The target is a DUF7344 domain-containing protein from Halomicrobium.

Target sequence: MTEHGSLPTDASDDKPDHVLRLLASETRRATLRELRSEPSRSLDALADAVADSGDVSVESTERLSRRLHHCHLPRLETAGVCRYDPDKSRVDYVGDETVEAVLSLLEE

Starting binder sequence: PPPPIEIEASGRLEDKNGNVRYIQIDAKQNSPDIVTVTATIDGKTVELGTVPLKELVDKTFTYKGLKITIYDYERLN

In silico complex, binder last:
Amino acid sequence: MTEHGSLPTDASDDKPDHVLRLLASETRRATLRELRSEPSRSLDALADAVADSGDVSVESTERLSRRLHHCHLPRLETAGVCRYDPDKSRVDYVGDETVEAVLSLLEE
Amino acid sequence: PPPPIEIEASGRLEDKNGNVRYIQIDAKQNSPDIVTVTATIDGKTVELGTVPLKELVDKTFTYKGLKITIYDYERLN
Repeated sequence: MTEHGSLPTDASDDKPDHVLRLLASETRRATLRELRSEPSRSLDALADAVADSGDVSVESTERLSRRLHHCHLPRLETAGVCRYDPDKSRVDYVGDETVEAVLSLLEE
Repeated sequence: PPPPIEIEASGRLEDKNGNVRYIQIDAKQNSPDIVTVTATIDGKTVELGTVPLKELVDKTFTYKGLKITIYDYERLN
């Protein structure tokens, strides 16, 4: 057991660093681009769009859906960029000024 | 030198009653073929240990009596 009680995580204090980590994933960047284009959609529709975009290497759309469900959408939701309802399979884009600014710079 | 490999993995946390939660797992290269694994649990980042990258899937860790199992991962770089 290891305890490092001196480092609480507070997104407001380290926002640029958290944004860079959030956007390190090609999959998350592609997901955000699709959500900007169509801000409300099902998980399966989002996975299809990301796979069809050609921006990421996709082993299968089924695996992509699982990675979105278990990893990417929760991370985006924790960052306040989207809302994800896994029971209804709905993703709703909220957006974040800093995330969108950094994403736009990476797209150049 | 090339940057350390960074990995996002998926974990299942089983509590003492057998209830399962899904948690975020991060792994970063420590040395050739070895990654250091951390979990984020209730907003707190904790180090679980080191393992060979090829053994990461299905690896089980114990944290404060709770069982954590890795079941998938994705390499970032």

Every structure and effect on binding described here is computed, not measured.

## Step 1

Problem: Is the binder predicted to bind better with the swaps Q24S and E74D?

Solution: No, far worse, so the starting design remains the parent, the best design so far. There, binder Q24 hydrogen-bonds to target R75 and the H70 backbone, while E74 hydrogen-bonds to target T27 and H72 and salt-bridges R67. The variant cannot be placed reliably, perhaps because the shorter side chains lack reach.

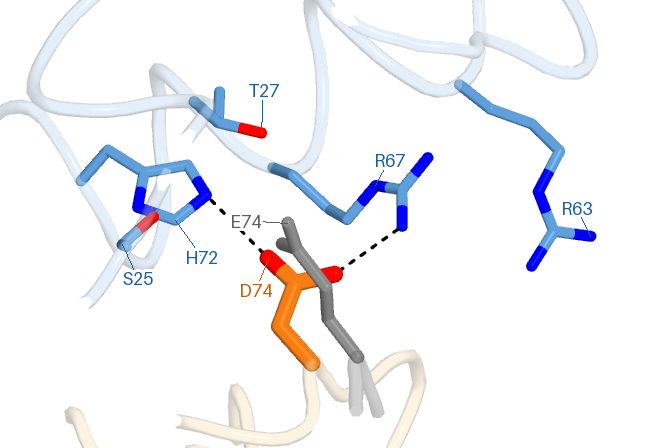
E74D beside target S25, T27, R63, R67 and H72, with the old side chain gray, the new orange and target residues blue. Each close-up shows one of several predicted models, with close polar atoms joined by dashes; some don't hold up in repeat predictions, and the text doesn't count them.

## Step 2

Problem: Are K59T and Y71F a help, a hindrance or neither for predicted binding?

Solution: A large help, and this becomes the parent. Binder F71 loses tyrosine's hydrogen bond to target H70 but still rests against it, suggesting that the ring is enough. Binder D72 gains a salt bridge to target R67, and L76 meets target A24. Position 59 makes no lasting contact before or after, though neither swap is tested alone.

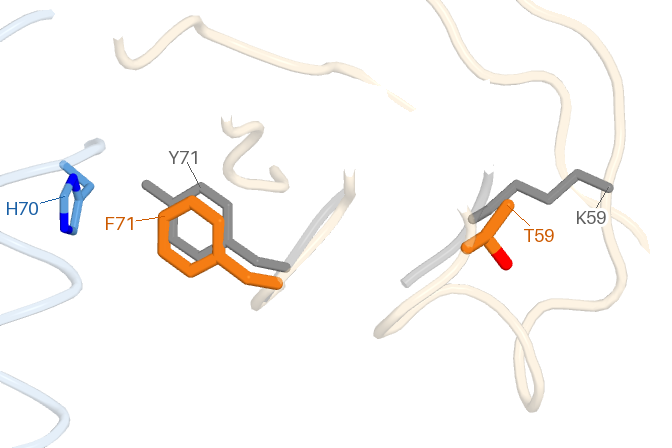
Y71F and K59T, with target H70.

## Step 3

Problem: What happens to predicted binding with P1N and R12Y?

Solution: It gets much weaker, and the parent stays. Neither position holds a target contact before or after. Binder L76 and N77 pick up target R21 and E26 respectively, while Q24 loses its hydrogen bonds to target H70 and R75. These indirect changes do not establish a cause.

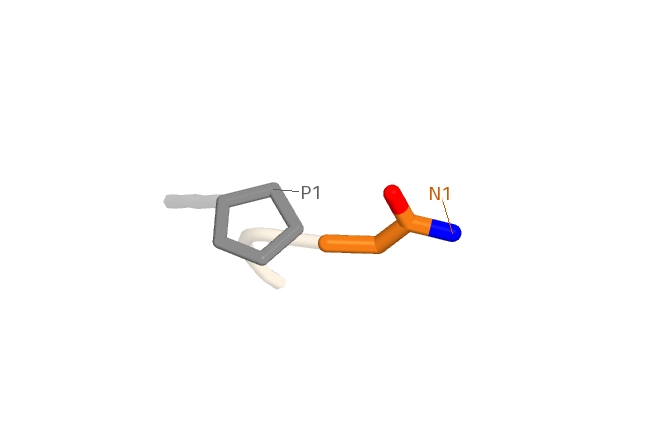
P1N, with the old binder laid onto the new pose and no target residue close enough to draw.

## Step 4

Problem: Are R12Y and I34T bad news for predicted binding?

Solution: Yes, it suffers greatly, and both are dropped. Neither strand position engages the target, with old or new side chains. Binder L76 again gains target R21, and binder Q24 loses the same hydrogen bonds. The contacts leave the drop unexplained.

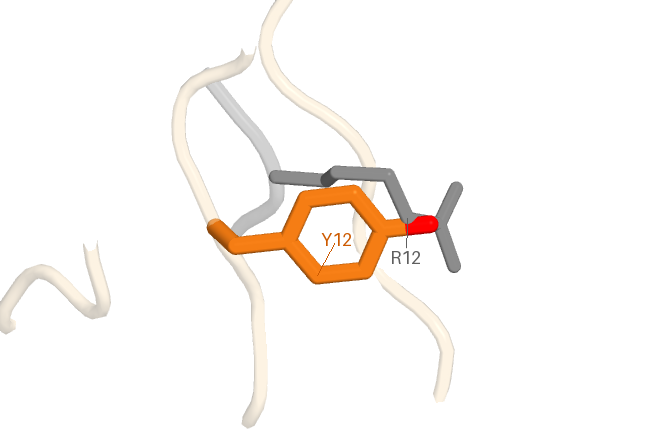
R12Y, with no target residue near enough to show.

## Step 5

Problem: Is the binder expected to bind better with R12Y and N17D?

Solution: No, far worse, so the parent stands. Neither position 12 nor loop position 17 has a steady target partner in either design. Binder Q24 again loses its hydrogen bonds, and D72 stops lying against target R67, but the link to the swaps is unclear.

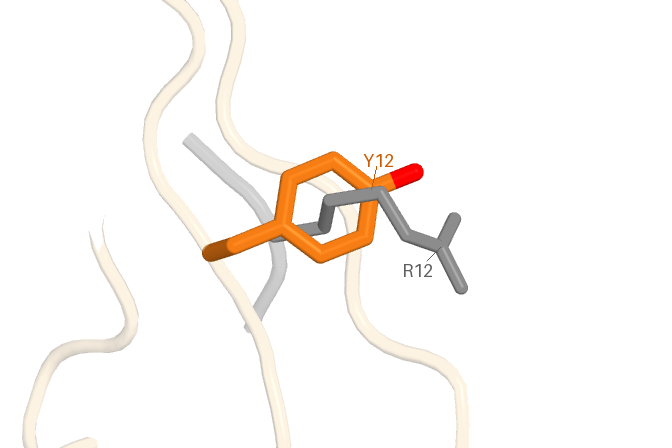
R12Y, with no target residue in drawing range.

## Step 6

Problem: What is the computed verdict on E8T and Y22T: help, hindrance or neither?

Solution: A severe hindrance, and neither is kept. In the parent, E8 on the first strand salt-bridges target R28 and R75, and loop residue Y22 leans on target H70. The variant has no dependable pose. Threonine supplies neither the charge nor the ring, so either loss could matter.

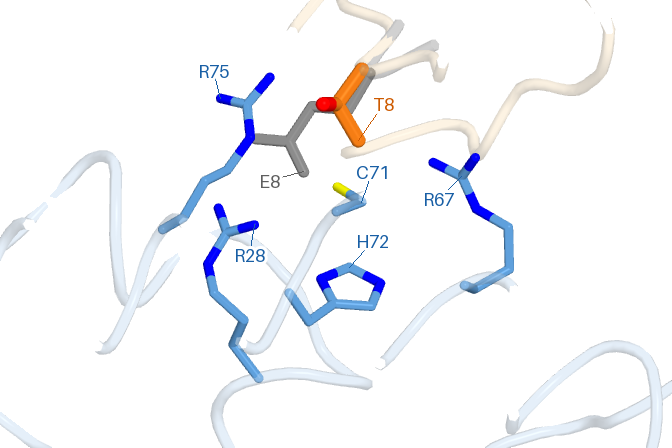
E8T laid onto the parent's pose, near target R28, R67, C71, H72 and R75.

## Step 7

Problem: How does modelled binding respond to F71V and E74K?

Solution: It weakens sharply, leaving the parent in place. Valine removes the binder ring that meets target H70, and lysine puts a positive charge where E74 pairs with target R67. Repulsion is plausible, but the variant's placement is too uncertain to show it.

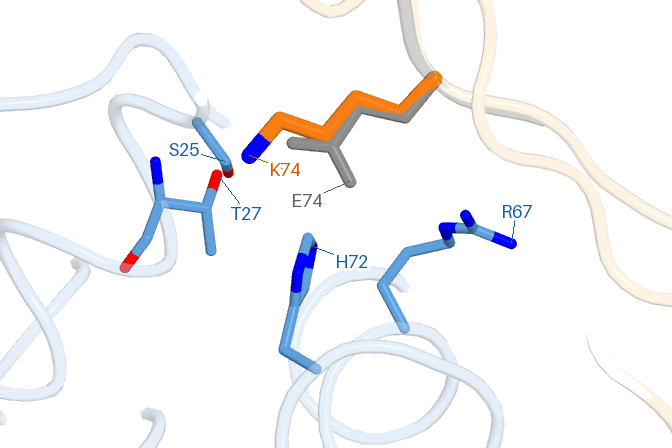
E74K laid onto the parent's pose, near target S25, T27, R67 and H72.

## Step 8

Problem: Do S10A and D72H spell trouble for predicted binding?

Solution: Yes, it suffers badly, and both are discarded. In the parent, S10 hydrogen-bonds to target R67, and D72 salt-bridges target R63 and R67. No trustworthy complex emerges for the variant. Alanine lacks the hydroxyl, and a mostly neutral histidine probably suits these arginines less than aspartate does.

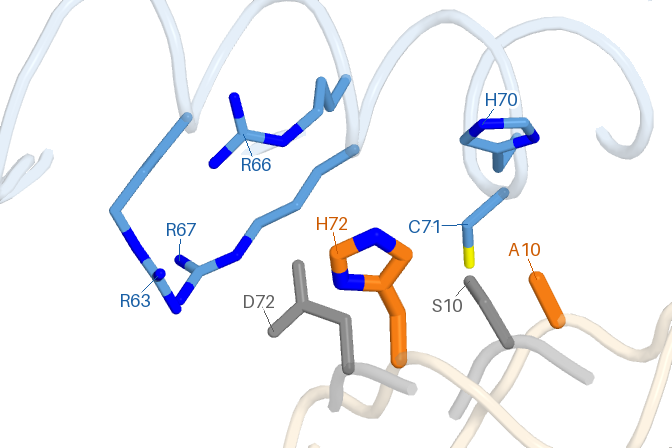
D72H and S10A, with target R63, R66, R67, H70 and C71.

## Step 9

Problem: Does the modelled binder bind better with A9G and D72L?

Solution: No, far worse, and the parent is unchanged. Binder A9 only grazes target R67, whereas G9 makes a backbone hydrogen bond to target R75. L72 contacts target H70 but gives up the salt bridges to R63 and R67, and binder Q24 loses its hydrogen bonds. The missing charge may be responsible, though glycine could also loosen the strand.

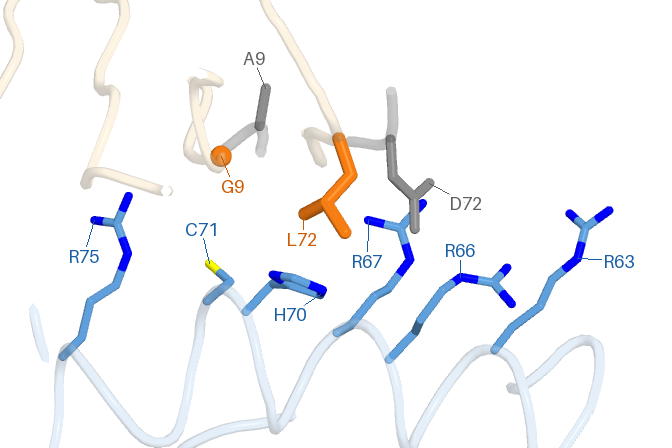
D72L and A9G, with target residues including R63, R67, H70 and R75.

## Step 10

Problem: Do R12Y and I23V help predicted binding, hinder it or do neither?

Solution: They help, giving a new parent. Neither old residue has a steady contact, but Y12 now sits against target H70 and V23 brushes it. Binder G11 adds a backbone hydrogen bond to that histidine, Y22 reaches target P74, and F71 reaches target R66.

Binder Q24 loses its hydrogen bonds here too, so that loss alone cannot explain steps 3 to 5. R12Y seems to depend on its partner swap, with V23 perhaps letting the ring settle into place.

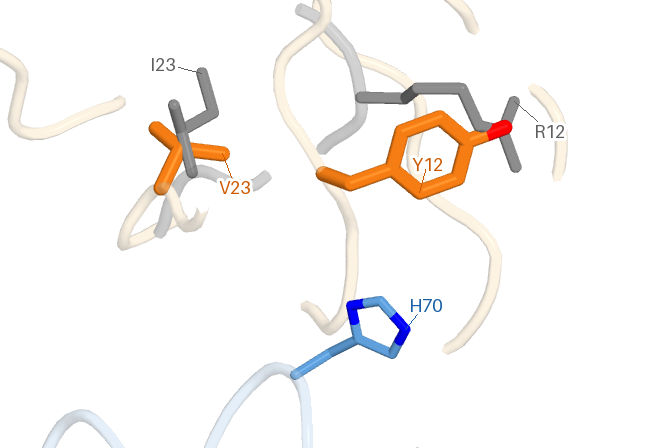
R12Y and I23V, with target H70.

## Step 11

Problem: What becomes of predicted binding with E6D and E74L?

Solution: It gets far weaker, so neither swap survives. In the parent, E6 salt-bridges target R21, and E74 bonds with target T27, R67 and H72. The variant finds no convincing pose. Aspartate shortens the reach at 6, while leucine's nonpolar side chain probably fits poorly among the polar partners of 74.

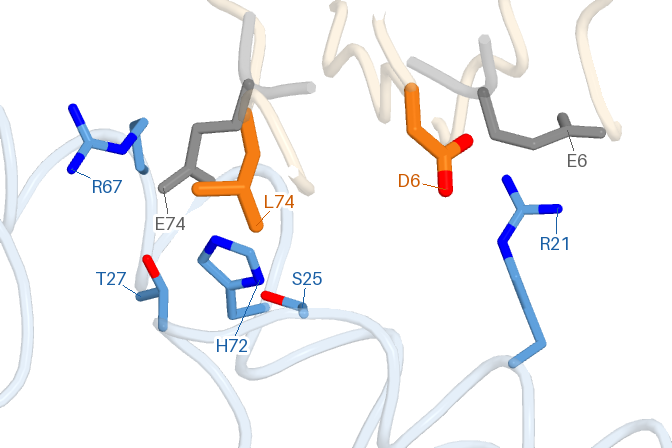
E74L and E6D laid onto the parent's pose, near target R21, S25, T27, R67 and H72.

## Step 12

Problem: Are D26H and D72Q bad news for modelled binding?

Solution: Yes, it falls steeply, and the parent holds. The swaps remove the acids that pair binder position 26 with target R21 and R75, and position 72 with target R63 and R67. The new pose is uncertain, but polarity without negative charge appears insufficient at one or both sites.

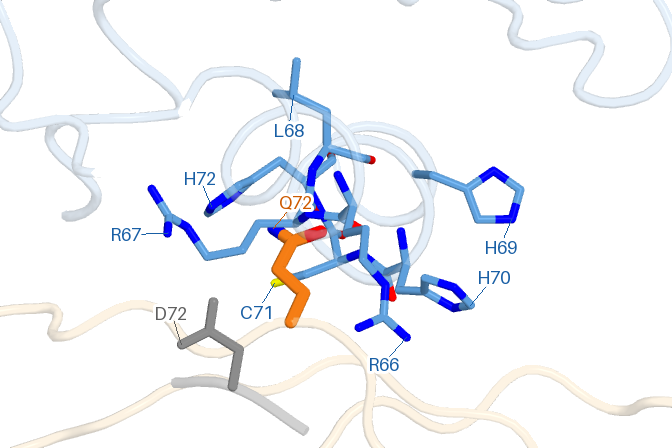
D72Q laid onto the parent's pose, near target R66 through H72.

## Step 13

Problem: Is binding predicted to be better with Q24G and D26Q?

Solution: No, far worse, and both are set aside. Binder Q24 lies against target R75, and D26 pairs with target R21 and R75, but neither replacement keeps a contact. Binder G11 also loses its bond to target H70. New contacts from Y22 to target C71 and R75 apparently fail to compensate.

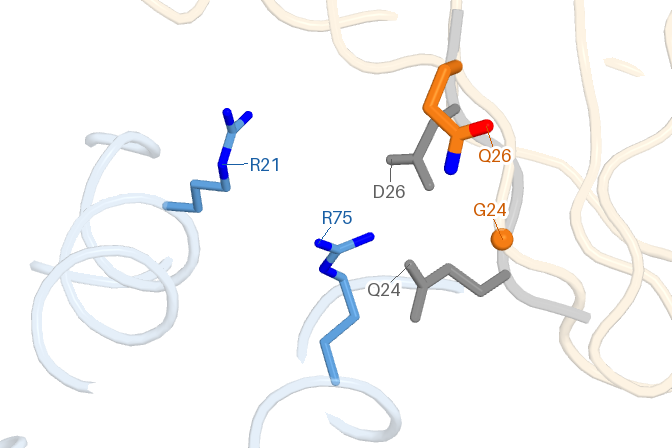
D26Q and Q24G, with target R21 and R75.

## Step 14

Problem: For computed binding, are S10Q and Q24E a help, a hindrance or neither?

Solution: A major hindrance, so the parent remains. Binder Q10 keeps serine's contact with target R67, adds a hydrogen bond to it and touches C71. E24 adds a salt bridge to its existing partner, target R75. However, binder E6 and E8 lose target R21, and G11 loses its bond to target H70. Attractive local contacts do not guarantee an overall gain.

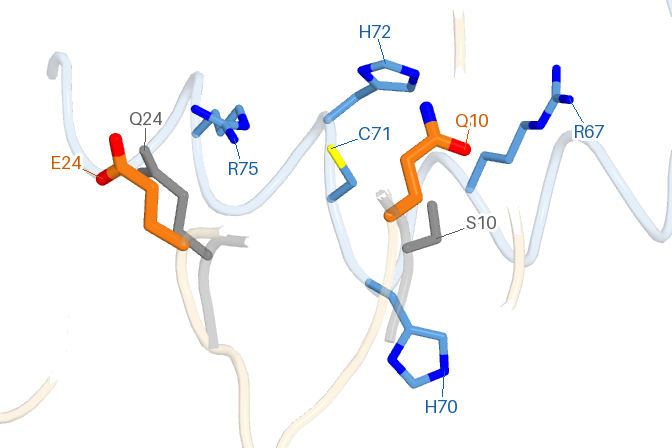
S10Q and Q24E, with target R67, H70, C71, H72 and R75.

## Step 15

Problem: What happens to modelled binding with E6D and E74N?

Solution: It weakens greatly, and neither is retained. Binder D6 preserves the salt bridge to target R21. N74 hydrogen-bonds to target R67 and H72 but lacks glutamate's salt bridge and its bond to target T27. Every replacement of E74 accompanies a large drop, suggesting that both length and charge matter, although none is tested alone.

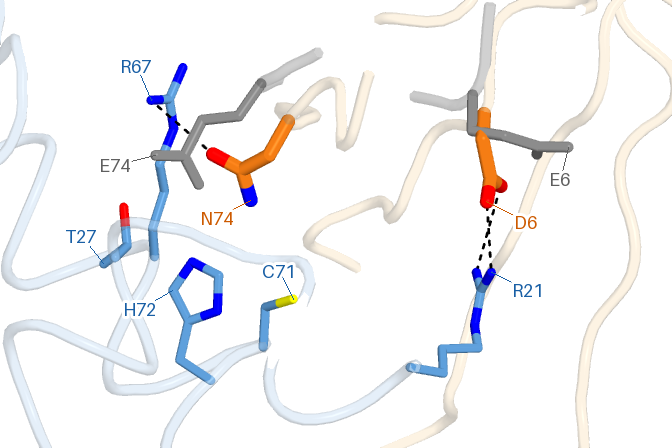
E74N and E6D, with target R21, T27, R67, C71 and H72.

## Step 16

Problem: Are A9P and S10A bad news for predicted binding?

Solution: No, the news is neutral, and the parent is kept. Binder position 9 still only skims target C71, and A10 contacts target R67 as serine does. The same contacts with target R21 and H70 vanish as in step 14, so their loss alone does not explain that drop. Tolerance of S10A also points toward D72H in step 8, though the parent differs.

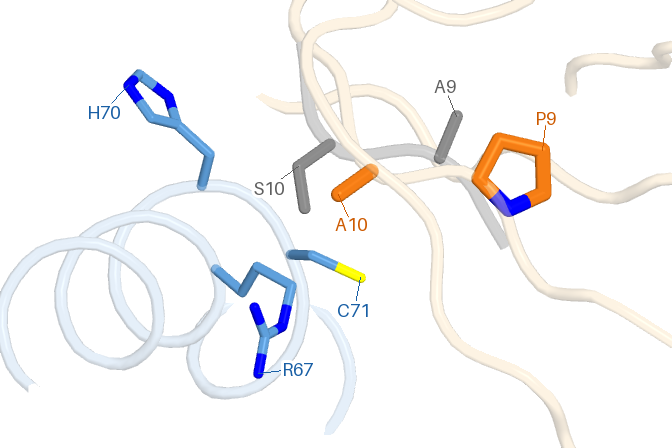
S10A and A9P, with target R67, H70 and C71.

## Step 17

Problem: Is the binder expected to bind better with Y22E and I25M?

Solution: No, far worse, and the parent stays. Binder Y22 rests on target H70 and P74, whereas E22 only hydrogen-bonds to H70. M25 retains the backbone bond to target R75, but binder G11 and Y12 lose their hold on target H70. The ring at 22 may support this whole patch, although methionine could share the blame.

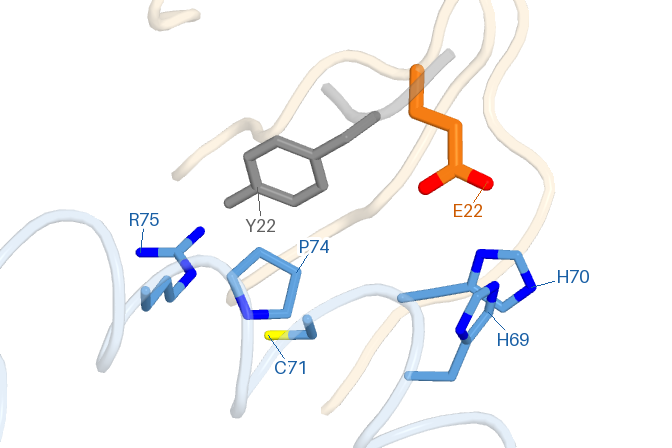
Y22E, with target H69, H70, C71, P74 and R75.

## What the predictions favor

The best design comes from step 10. It carries R12Y, I23V, K59T and Y71F, has a confidently modelled interface, and is predicted to bind far better than the start.

Final binder sequence: PPPPIEIEASGYLEDKNGNVRYVQIDAKQNSPDIVTVTATIDGKTVELGTVPLKELVDTTFTYKGLKITIFDYERLN

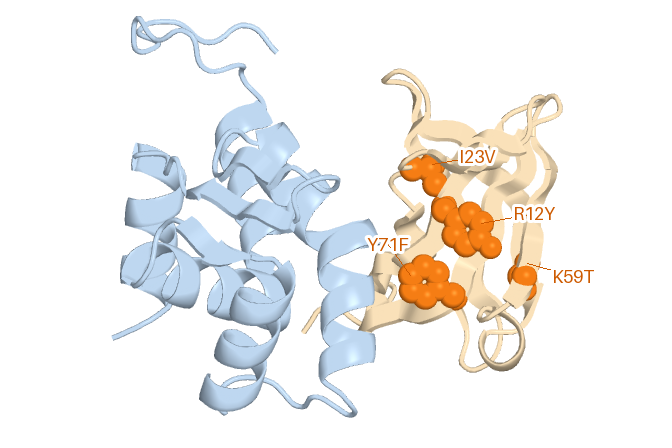
The final complex, with the target pale blue, the binder pale orange and side chains that differ from the start as orange spheres.

The predictions favor acidic binder strands facing the arginines on the target's helices. Binder E8 pairs with target R21, R28 and R75, D26 with target R21 and R75, and D72 with target R63 and R67. At binder position 74, glutamate seems to offer both the charge for target R67 and the reach for T27 and H72.

They also favor aromatic rings at binder positions 12, 22 and 71, gathered around target H70, with Y12 succeeding only alongside V23. Binder position 10 can be small, and the salt bridge from binder E6 looks dispensable.

Because the swaps come in pairs, these preferences remain inferences. They argue against removing the central acids, shortening or reversing the charge of binder E74, and trading the rings near target H70 for small or charged side chains.